Designing an antibody Fv against a DUF5519 family protein

The target, a DUF5519 family protein from Pseudomonadota: MASLKHQLLASLATIEGFEAQPSKVAGGTALFFRGKEFAHFHNDQEIDLRLTRKVIKSLGLSHPPRSQLHPTRSASSQWIEVRFNTEAEAMRVAELVKLAIAQL

The starting Fv: VH: QVQLQQSGPRLVRPSQTLSLTCAISGDSITNEEHSWSWIRQSPSRGLEWLGRTEYALEWDNYYAVSVKSRITVNPDTSRNQFTLQLNSVTPEDTALYYCARGDNDGRYSDPFDYWGQGTLVTVSS VL: QSALTQPASVSGSPGQSITISCTGTSSDVGRYIAVSWYQQHPDKAPKVLLYDNNKRASGVSSRFSGSKSGNTASLTISGLQAEDQADYHCSSYLNQDTVVFGGGTKLTVL

This is the structural model for those sequences.
């Protein structure tokens, strides 16, 4: 069975200009749109995404508590960590990725 | 090309309000990728962040706990500047005050990439 | 006391490498420190060197590099030059709302 991360990456691969690469930080996957990094998977269930502060506020999203990689992430940040554990949540992440690309 | 120019009085008496202004050129105070902070420096406390204001759909303000009851940071979009008000000052508020721009686009940290020239404020009778 | 601890001073000779540490001392800083580094010459405002632990600000020499291990971030200056003599500060968010600076490190080039 392919992981939710692999299923998500497969659905995003059809976007022209989209590219996924192994992260220089061990264990992650970096996502690029036309050469600009805008997202990074921390593991198979967690993505860090440059969604912009405006979109984060508009959608009512908040930085998750008890983040292990971003324990002190600023409320001012353009970036948000999003966790996904179900197919429905992964579909929502796919839509957030498309919104992030639109901010580029 | 971005510049932060500070102004304001250098001597304030105890119990009064310290007021400083930071004028921005080469950027907009409503730029959603940036935040606008006040930071002070003294020999005994080193660098101390006091608070910030920032715009995304609306203005948000964040203040250090140590000064939260006495501080206000106000944006002025018509003049492209922001101000510090620190009420009820004591000699412990004597410091070199800086304004600084924060860059909110860091993945792990948000650096202060432009700083004003600094204003030494003395609180004394 | 600051939630970030730096050594009070370090020294090195021209051409050598030196490292300055910045260690989180509060549980709120967490297991993975994330800092920005600043250089400050006497009577000057701080100037950003690094952010996100290891990314160089525009125009900063590749002699300046950063790393982290657990809750300790490090600034390394290679090929030390006399002009590197300055104070060095780290900063991080203590929590989502507030920023903290380390106590600063005086670098002396002998």

Binder residues are marked HC (heavy chain) or LC (light chain), and unmarked residues belong to the target. Numbering is sequential along each chain, not by an antibody scheme.

The site comprised a basic helical patch (R53, K54, K57, S58), a long loop from H63 to Q78, and strand residues including H40, R50 and W79. The starting HC met the basic side chains with carboxylates, and both chains contacted the loop. All structures here were predicted, and every binding outcome was computed from their interfaces rather than measured. Each variant was made from, and compared with, the best design so far, called the baseline.

1. The form carrying HC D60R, HC N104S, LC Y32I and LC L94V was predicted to grip the target far less tightly. In the baseline, HC D60 paired with K57, HC N104 hydrogen-bonded to S76 and Q78, LC Y32 lay against Q68 and L69, and LC L94 grazed T72. The variant could not be placed reliably. Arginine beside K57 may have been repelled, but no single replacement could be blamed.

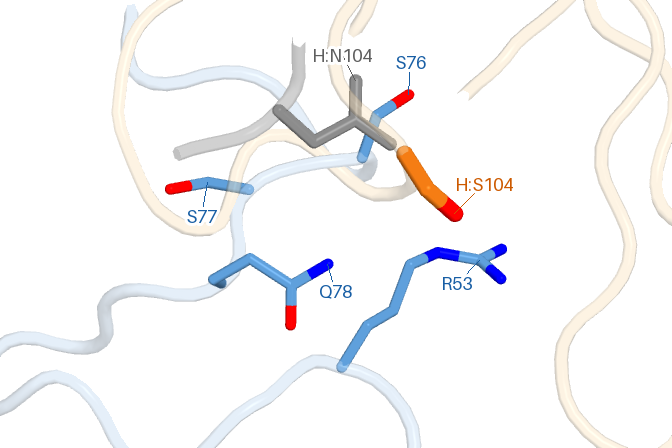
HC N104S overlaid on the baseline pose near R53, S76, S77 and Q78, with the old side chain gray, the new one orange and target residues blue. Each close-up shows one of several predicted models, with close polar atoms joined by dashes; the description keeps to bonds found in a majority of the models.

2. HC E32D, HC E33D, HC D105N and HC R107P left the modelled hold on the target tighter. HC D32 stopped packing against K54 but added a backbone hydrogen bond to R53. HC D33 kept the R50 salt bridge and also bonded to Q78, while HC N105 exchanged its R50 bridge for a hydrogen bond and reached W79 through its backbone. HC P107 gave up arginine's links to E37 and H40, kept those to R73 and W79, and gained a backbone bond to H70. Shorter acids and a stiffer CDR-H3 may have fitted more closely. All four entered the baseline.

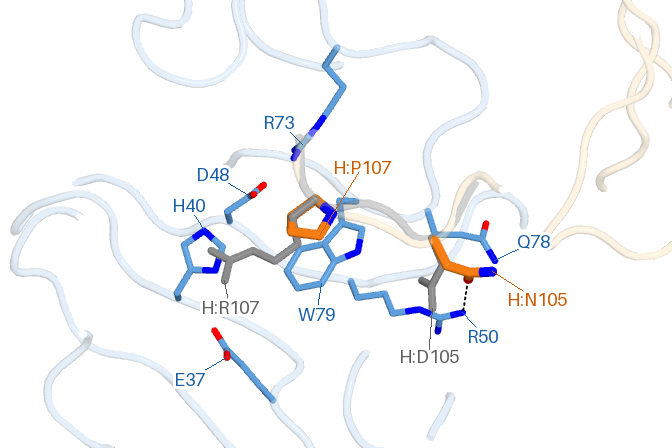
HC R107P and HC D105N with E37, H40, R50, R73 and W79.

3. The computed verdict on HC D60M was greatly reduced binding. This CDR-H2 aspartate had formed a salt bridge with K57, whereas methionine found no lasting partner. Nearby, HC R52 lost its bond to S76. The lysine apparently needed a polar neighbour.

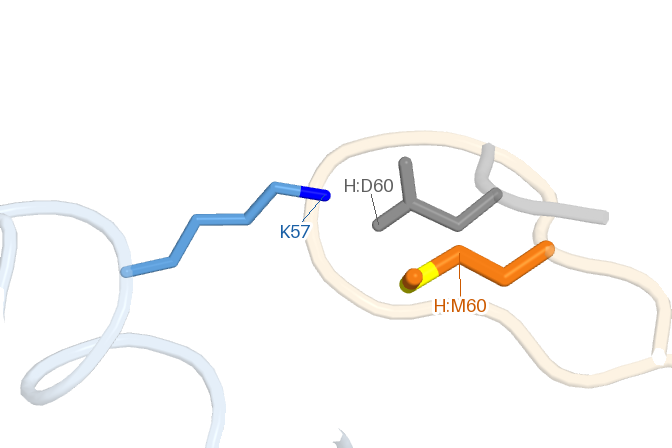
HC D60M beside K57.

4. With LC Y93K, the binder was predicted to bind less readily. The CDR-L3 tyrosine had packed against and hydrogen-bonded to both T72 and S74, and lysine kept only the T72 packing. A flexible, charged chain was probably a poor substitute for a broad ring on this uncharged pair.

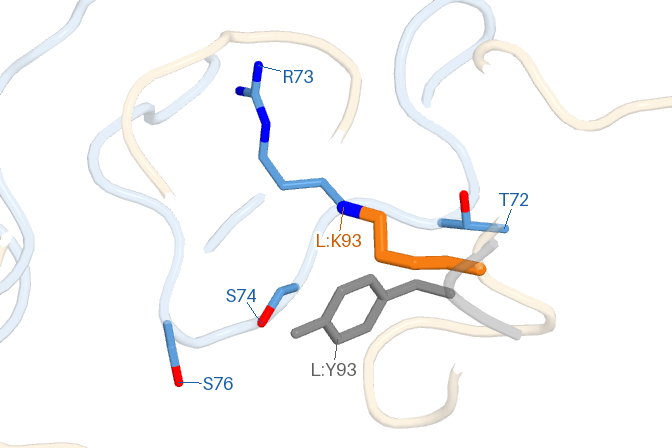
LC Y93K with T72, R73, S74 and S76.

5. For HC H34D with HC D110G, the takeaway was that predicted binding deteriorated sharply. The backbone of HC H34 had bonded to R53, and HC D110 to S74. No dependable pose emerged, so a lost S74 bond or a floppier CDR-H3 remained conjecture.

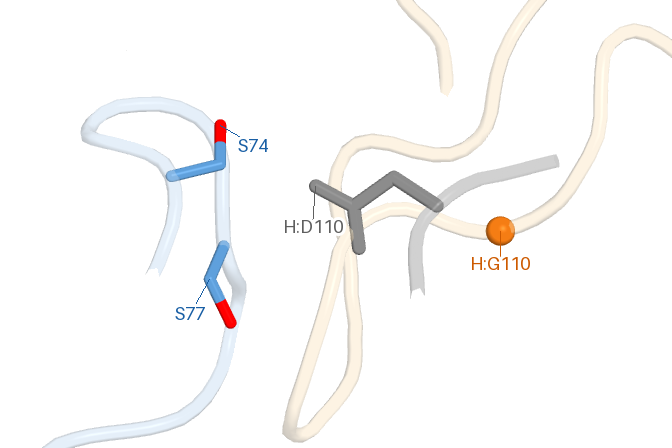
HC D110G overlaid on the baseline pose near S74 and S77.

6. With HC R52W and LC Y93W, the binder was expected to bind far less avidly. HC R52 had hydrogen-bonded to S76, close to where LC Y93 held T72 and S74. Two bulky indoles may have crowded this stretch of loop, although the pose was too uncertain to tell.

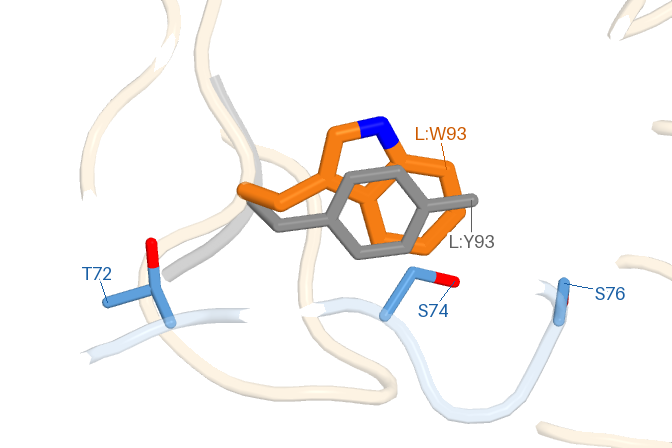
LC Y93W overlaid on the baseline pose near T72, S74 and S76.

7. The HC L57R form gripped the target far less tightly in the prediction. Leucine in CDR-H2 had rested on K54, K57 and S58 of the helix. Arginine lost the K57 contact, HC A56 lost its backbone bond to K57, and HC N104 released R53 and Q78. Leucine probably suited the hydrocarbon stems of the lysines, while arginine brought a like charge between them.

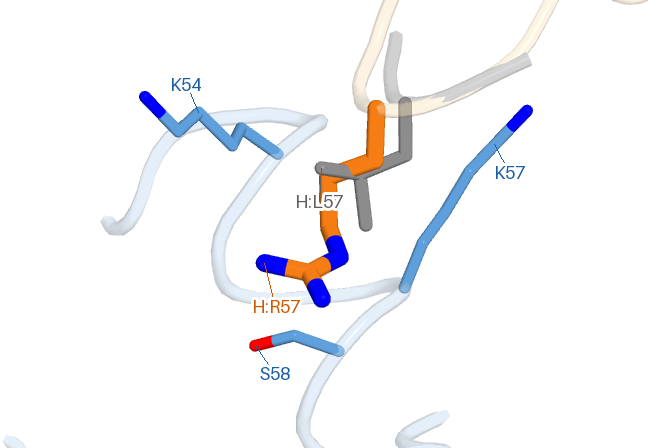
HC L57R with K54, K57 and S58.

8. HC D110G, LC Y32F, LC Y93L and LC L94V left the predicted hold much looser. LC L93 still packed against T72 and S74, but without tyrosine's hydrogen bonds, and HC G110 also lost its bond to S74. LC F32 no longer rested on Q68, L69 and P71, and LC V94 lost a marginal touch on T72. Thinning several loop contacts at once was the likely cause.

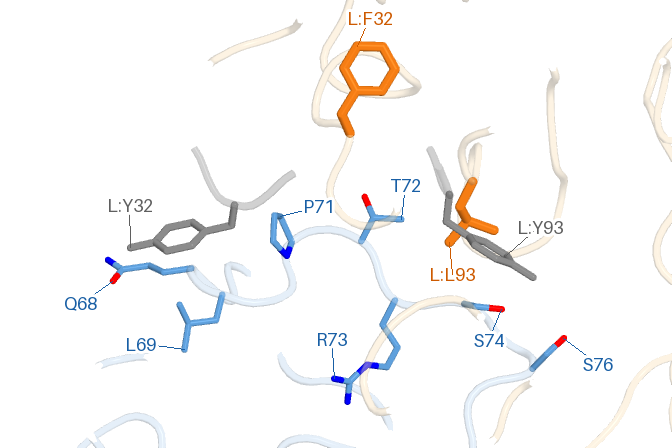
LC Y93L and LC Y32F with Q68, L69, P71, T72 and S74.

9. The verdict on HC E54D with LC D97R was improved predicted binding. The shorter CDR-H2 acid kept its hydrogen bond to S76 and formed a salt bridge with R53, against which the baseline glutamate had only packed. HC A56 settled against K54 and K57, though three backbone bonds to R53 disappeared. LC D97 had only brushed A75, and its successor made no stable contact. The contacts pointed to HC D54, but neither replacement was tested alone. Both were carried forward.

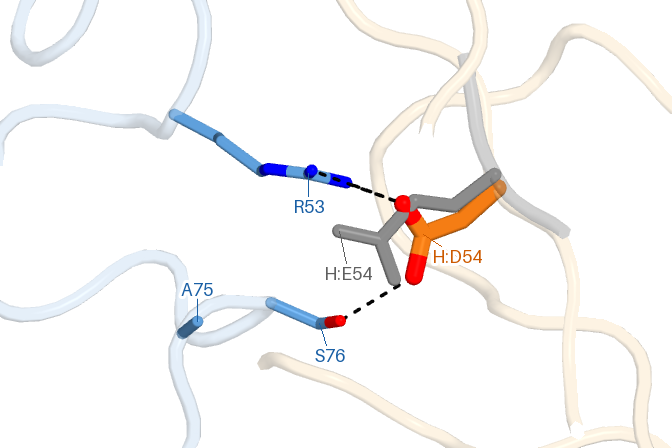
HC E54D with R53, A75 and S76.

10. Given HC D33Q and LC N95S, the binder was modelled as binding far less readily. HC D33 in CDR-H1 had bridged to R50 and hydrogen-bonded to Q78, whereas glutamine scarcely reached either. LC position 95 merely brushed T72 before and after, so losing the carboxylate was the likelier explanation.

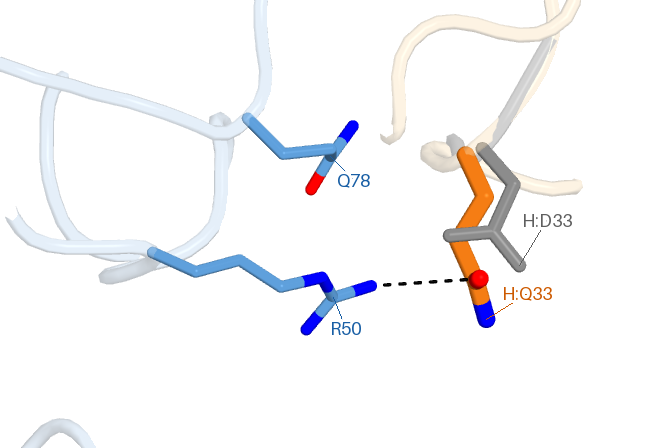
HC D33Q with R50 and Q78.

11. The takeaway for HC D32E, HC D33E, HC N105D and HC P111G was that computed binding deteriorated. The first three restored starting residues. HC E32 traded its K54 packing and Q78 bond for a bond to the K54 backbone. HC E33 and HC D105 both bridged to R50, but HC E33 lacked the bond to Q78. HC position 111 made no persistent contact either way, though glycine may have loosened CDR-H3. An extra salt bridge evidently did not guarantee a better design.

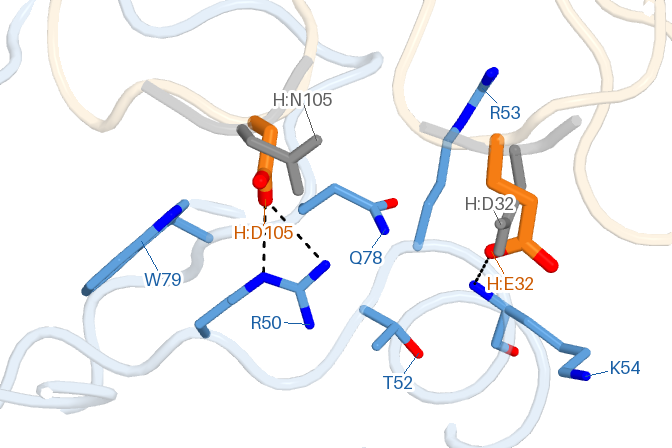
HC N105D and HC D32E with R50, K54, Q78 and W79.

12. With HC D32Y, HC R52L, HC Y108H and LC V29I, the binder was predicted to bind much less avidly. HC D32 had contacted K54 and Q78, HC R52 had bonded to S74 and S76, HC Y108 had leaned on H70, and LC V29 had grazed T72. Leucine could not supply arginine's side-chain hydrogen bonds, but without a trustworthy pose the cause stayed unresolved.

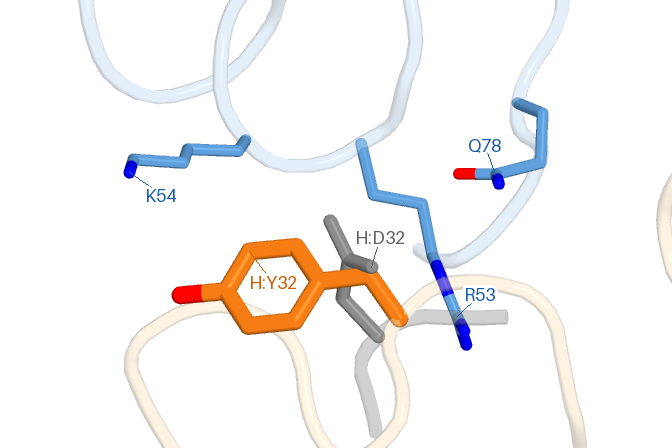
HC D32Y with R53, K54 and Q78.

13. HC D33E, HC S109D, HC D110G and LC R31G left the computed hold far looser. HC D33 had engaged R50 and Q78, and LC R31 the backbone of S67, while the two CDR-H3 residues had made little or no contact. No reliable placement was found. Two new glycines may have unsettled the binder's loops.

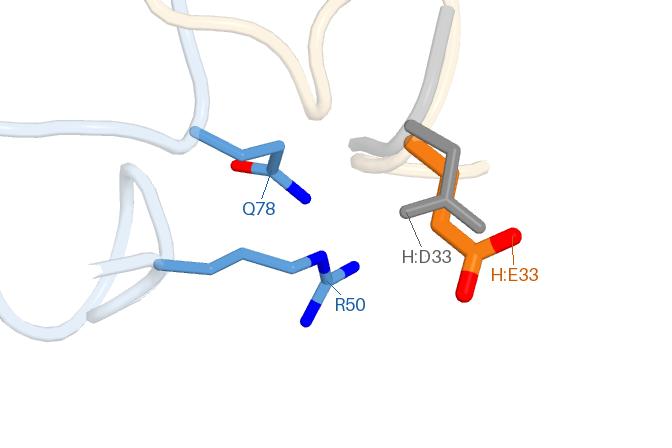
HC D33E overlaid on the baseline pose near R50 and Q78.

14. The modelled verdict on HC G102E was improved binding. Glycine in CDR-H3 had made no sustained contact, and glutamate only skimmed S74. Elsewhere, R53 exchanged salt bridges with HC D54 and HC D60 for hydrogen bonds to HC S35 and the backbones of HC D32 and HC H34. The new residue's own contact did not explain the gain, which may have come from this rearrangement or from added negative charge near a basic site. HC E102 joined the baseline.

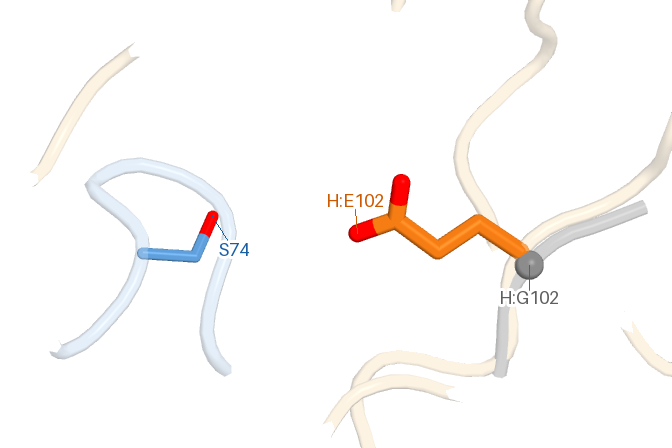
HC G102E beside S74.

15. The HC D60N form was predicted to grip the target about as tightly. The salt bridge to K57 became a hydrogen bond, and HC A56 lost its packing on K54. Set beside the earlier methionine, this suggested that a polar link to K57 mattered more than the charge itself. The baseline kept aspartate.

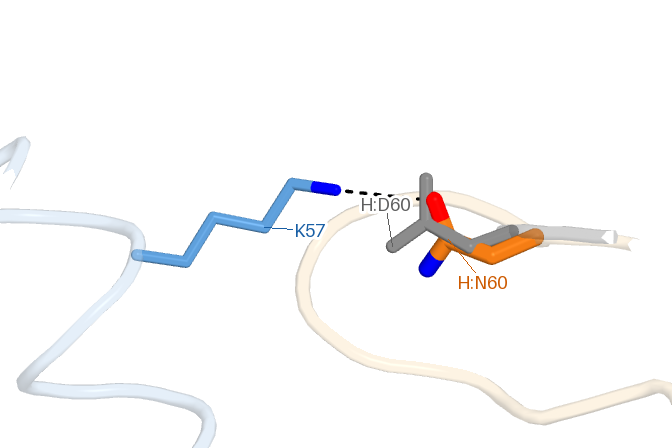
HC D60N beside K57.

The best design was variant 14, with far better predicted binding than the start. It carried HC E32D, HC E33D, HC E54D, HC G102E, HC D105N, HC R107P and LC D97R.

Its sequence: VH: QVQLQQSGPRLVRPSQTLSLTCAISGDSITNDDHSWSWIRQSPSRGLEWLGRTDYALEWDNYYAVSVKSRITVNPDTSRNQFTLQLNSVTPEDTALYYCAREDNNGPYSDPFDYWGQGTLVTVSS VL: QSALTQPASVSGSPGQSITISCTGTSSDVGRYIAVSWYQQHPDKAPKVLLYDNNKRASGVSSRFSGSKSGNTASLTISGLQAEDQADYHCSSYLNQRTVVFGGGTKLTVL

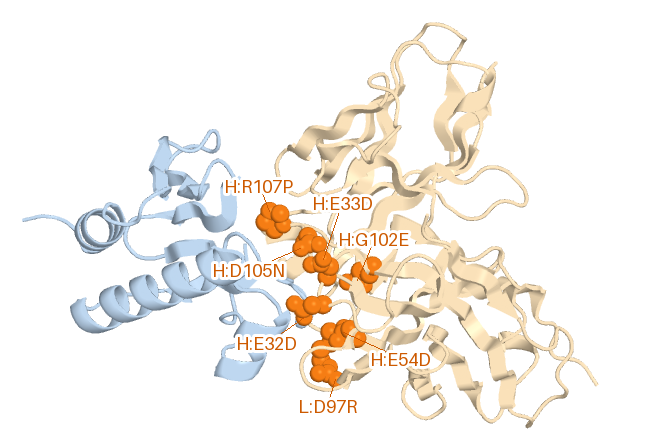
The whole final complex, with the target pale blue, the binder pale orange and side chains that differ from the start as orange spheres.

At the basic patch, the predictions favored short acidic or polar side chains: HC D33 against R50 and Q78, HC N105 against R50, HC D54 between R53 and S76, and aspartate or asparagine at HC position 60 for K57. They also favored nonpolar HC L57 on the helix and glutamate at HC position 102. Along the loop, the favored design used LC Y93 on T72 and S74, LC Y32 on L69 and P71, HC Y108 on H70 and HC R52 as a donor to S76, with HC P107 against W79. Only HC positions 57, 60 and 102 and LC position 93 were tested singly, so the other preferences were less certain.

The predictions disfavored arginine at HC position 57, methionine at HC position 60 and lysine at LC position 93. Every combination that replaced HC D33, HC R52 or LC Y93, or put a new glycine into CDR-H3, also fared worse.